# Design review: a minibinder for a MarR family regulator

The target is a MarR family winged helix-turn-helix transcriptional regulator from Actinomycetes.

Target sequence: MGFLLGKAHRARKRAWEAELADLGLTAHQAALLRALTTEPGSGVRHLARTLGTDVMNVQRIAGTLIAAGLCVTTQDPADARRHPLHPTAEGNRLAKIVAHRAAASEENLSAVLGPQRYAAMVKGLQQLLAQDDPPPAREVTAQLRPEHSGSP

Starting binder: SEEEEEALFLARTVGRIYVAKLQEKGKSPTEAERLAREARAGMRRGEDERRLRRELNRALRALLNA

The predicted pose of the binder on its target:
């Protein structure tokens, strides 16, 4: 199981980065952009947890997106250490393009596996993650988790 | 058209992304713009994308038939 899971993940990541190649985005850059459009005003610590990476990597990726005009940061007047990130209009537009490609990529995977096998695999992966501490981050482009987790 | 607007948006936006990456690595603005144009042109070859997609589908079928 573990070897197959790792090999399948690396193959999926390579294919997804090929889908992003004409956009000039890595998978992490696309994931950060999508997280910002889902939760505008998020700080770097929250985004690091969401993406499953460290704060320094989020800051580096955010710096690239800011320089490209895709997001902005503001100083929080209530907390000088907090640097909320917001997508720009252009950032939101690019995120929509990424989302459409992510949906097409998931549809292709479902076609390759068949719909029932695809659904069973997703359910199995969700159960494995629920047994471990759920990682705060997933590739936004791999398909978003349900917005409602049903956690009372 | 929506397709033309998207193409113009991507041409502009992807260019800025590559320039930002190259300047982060210390390239001058002029060199960054030249390199970004070259890199972006190389990324539009459909053969590399199709090859990678075929490799993924082959690997997934092998996993399912094992």

All structures and all gains, losses and ties in binding described here were computed, not measured.

## Step 1: F9W/R16L/Y18H/L64I

With F9W/R16L/Y18H/L64I, the binder was predicted to bind worse than the starting design, the first reference. In its first helix, F9 had rested against target E90, R93, L94 and I97, R16 had engaged target A68 and E90, and Y18 had touched target G24. Binder L64, in the third helix, had no lasting contact. The mutant could not be placed reliably, and no single mutation could be blamed.

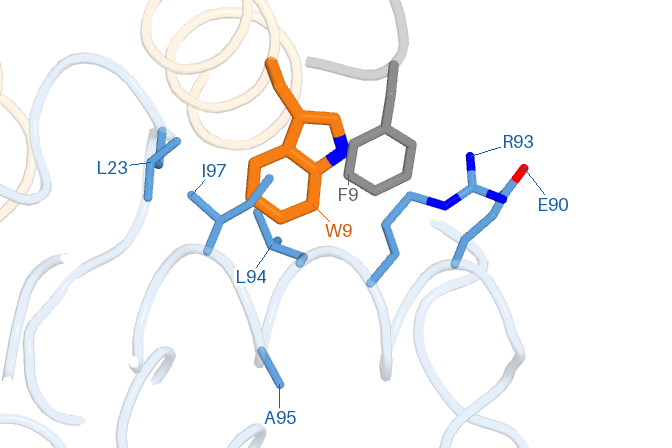
F9W overlaid on the reference pose near target E90, R93, L94 and I97, with the old side chain gray, the new one orange and target residues blue. Dashes in these pictures mark polar contacts in a single prediction; the discussion ignores those that don't recur across predictions.

## Step 2: F9D

Predicted affinity decreased after F9D. No reliable binding pose emerged. A short carboxylate probably could not replace the ring's cover of target L94 and I97, and might have been repelled by target E90.

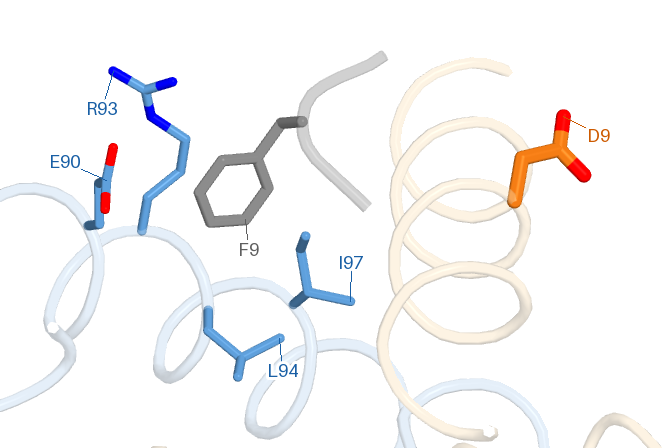
F9D overlaid on the reference pose beside target E90, R93, L94 and I97.

## Step 3: E6F/L10N/E24D/L64A

The E6F/L10N/E24D/L64A mutant looked like a setback in the predictions. Binder E6 and L10 had both leaned on target I97, and E24 had hydrogen-bonded to target T64. A polar residue at 10 or a shorter acid at 24 might have weakened those contacts, but the pose was uncertain and the effects inseparable.

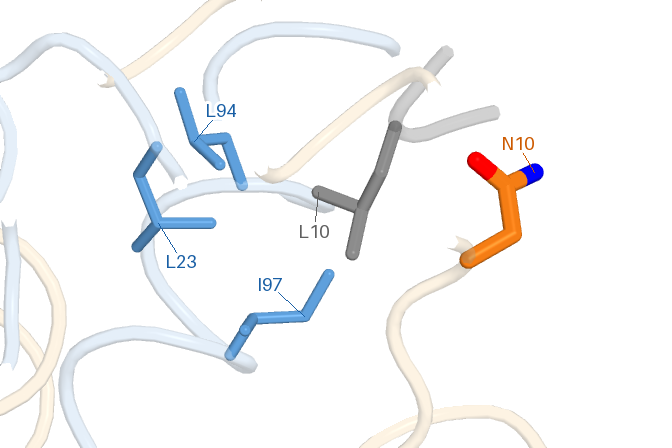
L10N overlaid on the reference pose near target L23, L94 and I97.

## Step 4: T13V

With T13V, binding was predicted to be better. Threonine, in the first helix, had only grazed target L70 and L94, whereas valine settled against L70. Trading a hydroxyl for a methyl likely suited this nonpolar spot. Binder E5 also gained a salt bridge with target R93. This design became the reference.

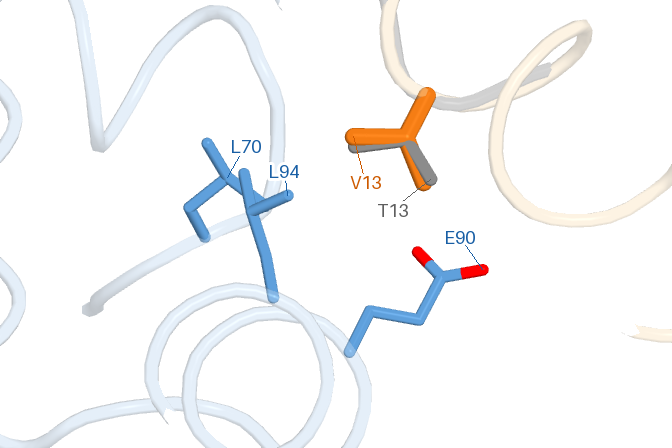
T13V with target L70, E90 and L94.

## Step 5: V13I

With V13I, the binder was expected to bind about equally well. Isoleucine kept the contact with target L70 and also reached target E90, but the extra carbon apparently added little. V13 stayed.

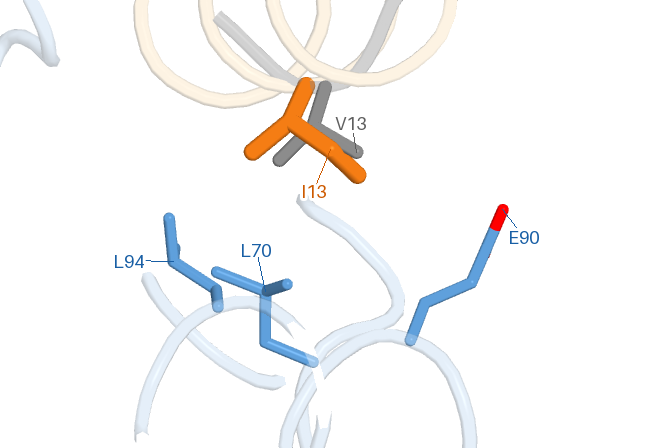
V13I with target L70, E90 and L94.

## Step 6: Q23R

Computed affinity increased greatly after Q23R. Neither side chain at this first-helix position held a steady contact with the target, and binder R16 lost its hydrogen bond to the backbone of target A68. The contacts did not explain the gain. R23 was carried forward.

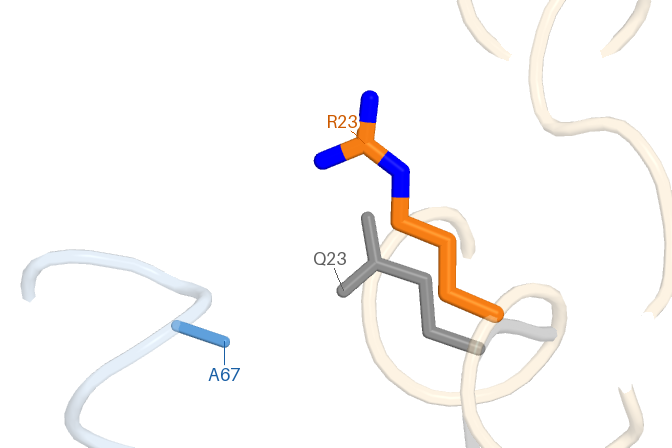
Q23R with target A67.

## Step 7: E5D/R40M/A41E/E49P

The E5D/R40M/A41E/E49P mutant looked like an improvement in the model. D5 preserved the salt bridge with target R93. Binder positions 40 and 41, in the second helix, and 49, in the third, had no stable target contact before or after. Binder R53 gained a hydrogen bond to the backbone of target D22, perhaps through a shift of the third helix. The credit could not be divided, and all four mutations entered the reference.

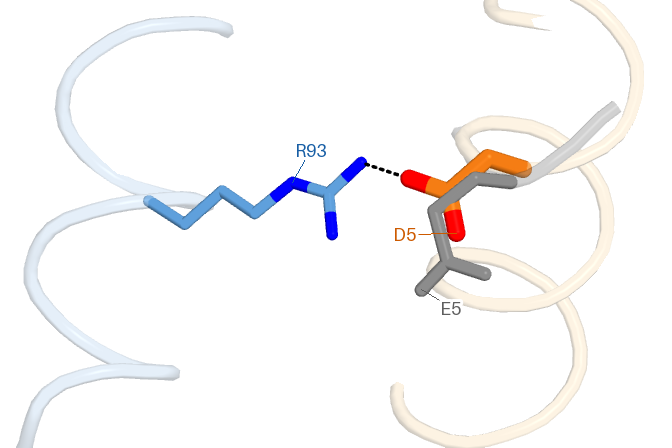
E5D with target R93.

## Step 8: R12M

With R12M, predicted binding was much poorer. Binder R12 had formed a salt bridge with target E90, which methionine only brushed. Hydrogen bonds from binder K21 to target Q29 and from binder R53 to target D22 also disappeared, suggesting a disturbance well beyond the mutated site. R12 stayed.

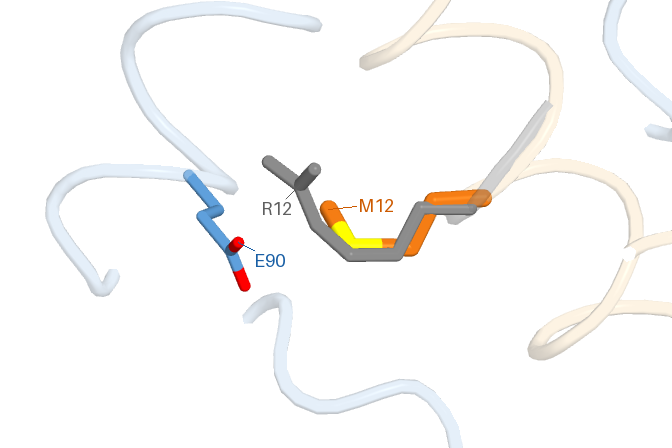
R12M with target E90.

## Step 9: R12Y

With R12Y, the binder was predicted to bind about as well as the reference. Tyrosine made no lasting contact, and both binder positions 12 and 16 lost their salt bridges with target E90. Possibly in compensation, R16 regained its hydrogen bond to target A68 and binder K21 met target T64. The lost charge alone therefore seemed insufficient to explain R12M. The reference was unchanged.

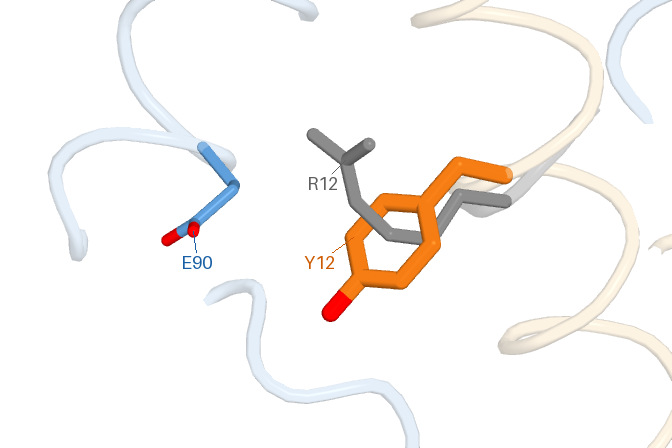
R12Y with target E90.

## Step 10: R16W

Modelled affinity fell after R16W. Tryptophan lay against target A68, L70 and E90 but gave up arginine's salt bridge. Binder V13 shifted from target L70 to L94, and the bonds from binder R12 to target E90 and binder K21 to target Q29 were lost. The bulky ring may have displaced its neighbors, so R16 was retained.

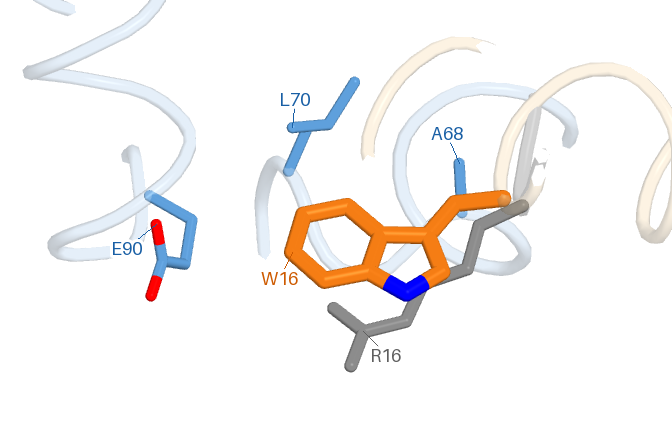
R16W with target A68, L70 and E90.

## Step 11: L10Q

The L10Q mutant looked like a step backward in the predictions. Glutamine still touched target L23 and I97, but its amide was presumably a poorer partner for them than leucine. Binder K21 and R53 lost their hydrogen bonds to target Q29 and D22, and a new salt bridge from binder E6 to target R93 did not compensate.

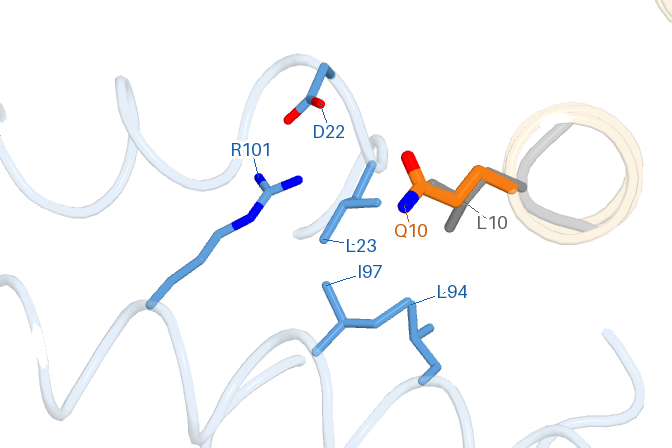
L10Q with target D22, L23, L94, I97 and R101.

## Step 12: L10V

With L10V, binding was expected to be poorer. Valine kept target L23 but no longer reached I97, and binder R53 lost its hydrogen bond to target D22. Taken with L10Q, this suggested that the position needed both length and nonpolar character. L10 stayed.

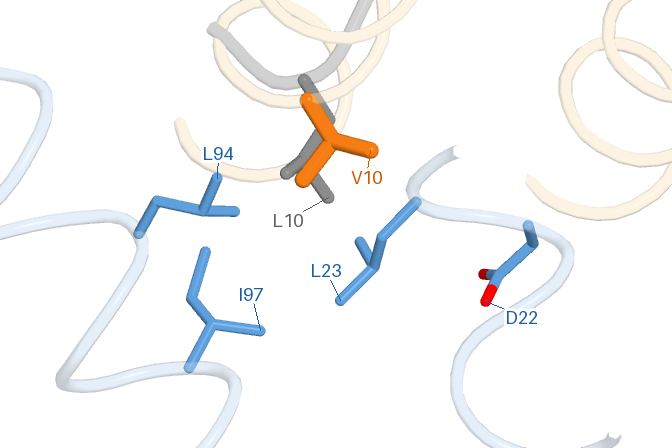
L10V with target D22, L23, L94 and I97.

## Step 13: E6Y/F9Y/R16I/E24Y

With E6Y/F9Y/R16I/E24Y, the binder was predicted to bind far worse. The replaced residues had held target I97, the patch around L94, A68 with E90, and T64, respectively, spanning the first helix's footprint. The mutant had no dependable pose, so the loss could not be traced to any one site.

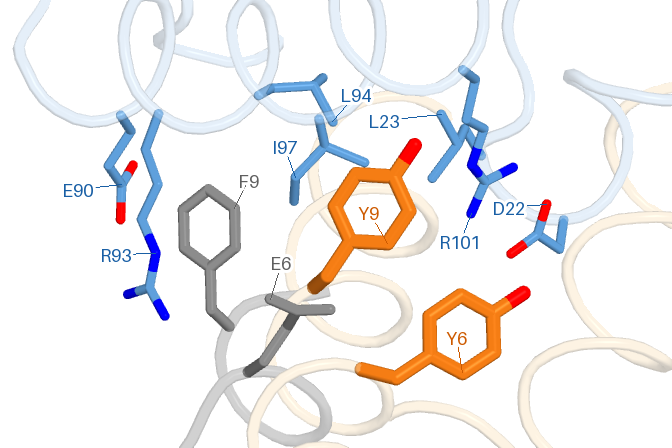
F9Y and E6Y overlaid on the reference pose near target L23, E90, R93, L94 and I97.

## Step 14: R16Y

Predicted affinity dropped sharply after R16Y. Arginine had lain against target A68 while pairing with target E90, and the mutant could not be placed with confidence. As with tryptophan, a rigid, uncharged ring seemed a poor substitute for a flexible cation.

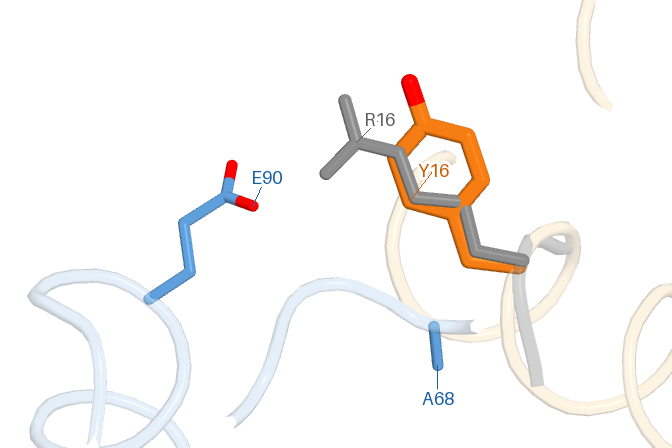
R16Y overlaid on the reference pose beside target A68 and E90.

## Step 15: F9E

The F9E mutant looked like a major loss in the model. Glutamate formed a salt bridge with target R93, but sat near the like charge of target E90 and left L94 and I97. Binder E6 also lost target I97, and binder R12 its bridge to E90. The new ion pair apparently could not replace the nonpolar packing.

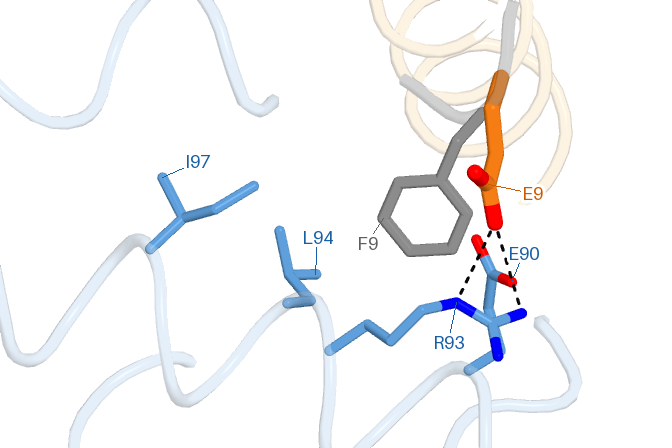
F9E with target E90, R93, L94 and I97.

## Step 16: E6K/L10I/I17L/R53E

With E6K/L10I/I17L/R53E, computed binding was poorer. K6 and I10 kept their predecessors' contacts, while L17 added target G24 and A68 to L25 and L70. E53 traded the bonds to target D22 for a salt bridge with target R101. Nearby, binder Y18, A20 and K21 lost target G24, A67 and Q29, respectively. The reshaped residue 17 may have unsettled them, but it was not tested alone.

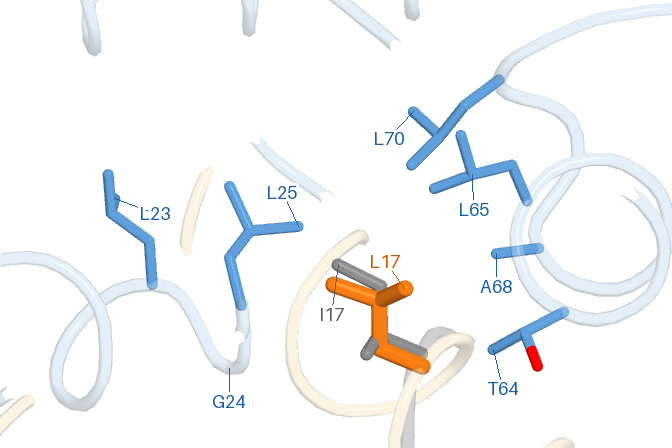
I17L with target L23, G24, L25, T64, A68 and L70.

## Step 17: F9H

With F9H, the binder was expected to bind much worse. Histidine still touched target E90 and R93 but lost L94 and I97, and the hydrogen bonds from binder K21 to target Q29 and binder R53 to target D22 vanished. Like the acids, this smaller, polar ring seemed unable to cover the hydrophobic patch.

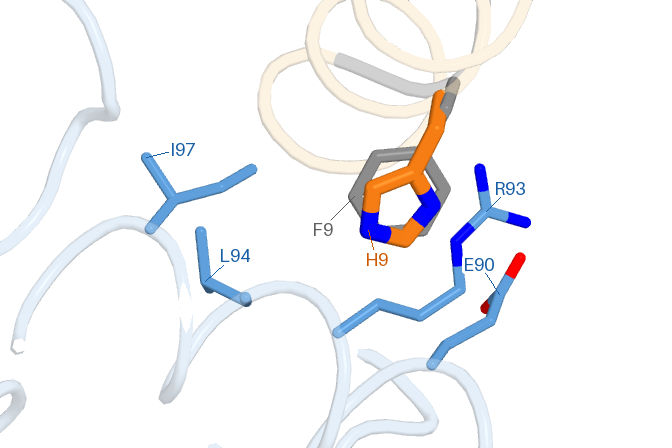
F9H with target E90, R93, L94 and I97.

## The final design and what the predictions favored

The best design was the reference from step 7, carrying E5D/T13V/Q23R/R40M/A41E/E49P. It had a confidently modelled interface and was predicted to bind far better than the start.

Final binder: SEEEDEALFLARVVGRIYVAKLREKGKSPTEAERLAREAMEGMRRGEDPRRLRRELNRALRALLNA

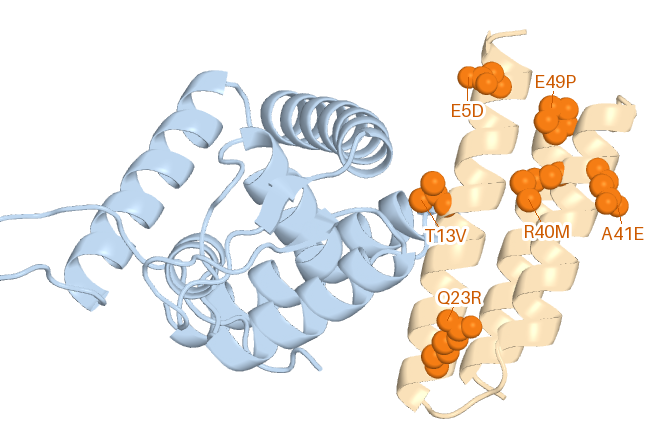
The final complex, with the target pale blue, the binder pale orange and side chains that differ from the start as orange spheres.

The predictions favored a nonpolar face on the binder's first helix: phenylalanine at 9 against target L94 and I97, leucine at 10 spanning target L23 and I97, and valine or isoleucine at 13 on target L70. Binder V14 and I17 extended this face to target L23 and L25, though neither was varied alone.

Around that face, the best design paired binder D5 with target R93, and R12 and R16 with target E90. Binder K21 bonded to target G24 and Q29, E24 to target T64, and R53 and N57 to target D22. Every mutant recorded as losing the K21 bond to Q29 fared worse, although that did not establish a cause. Arginine at binder position 23 was strongly favored for reasons the contacts left open.

The predictions disfavored acids or histidine at binder position 9, glutamine or valine at 10, and tryptophan or tyrosine at 16. Position 12 tolerated tyrosine but not methionine. New salt bridges or wider contact did not make up for disturbing the existing fit.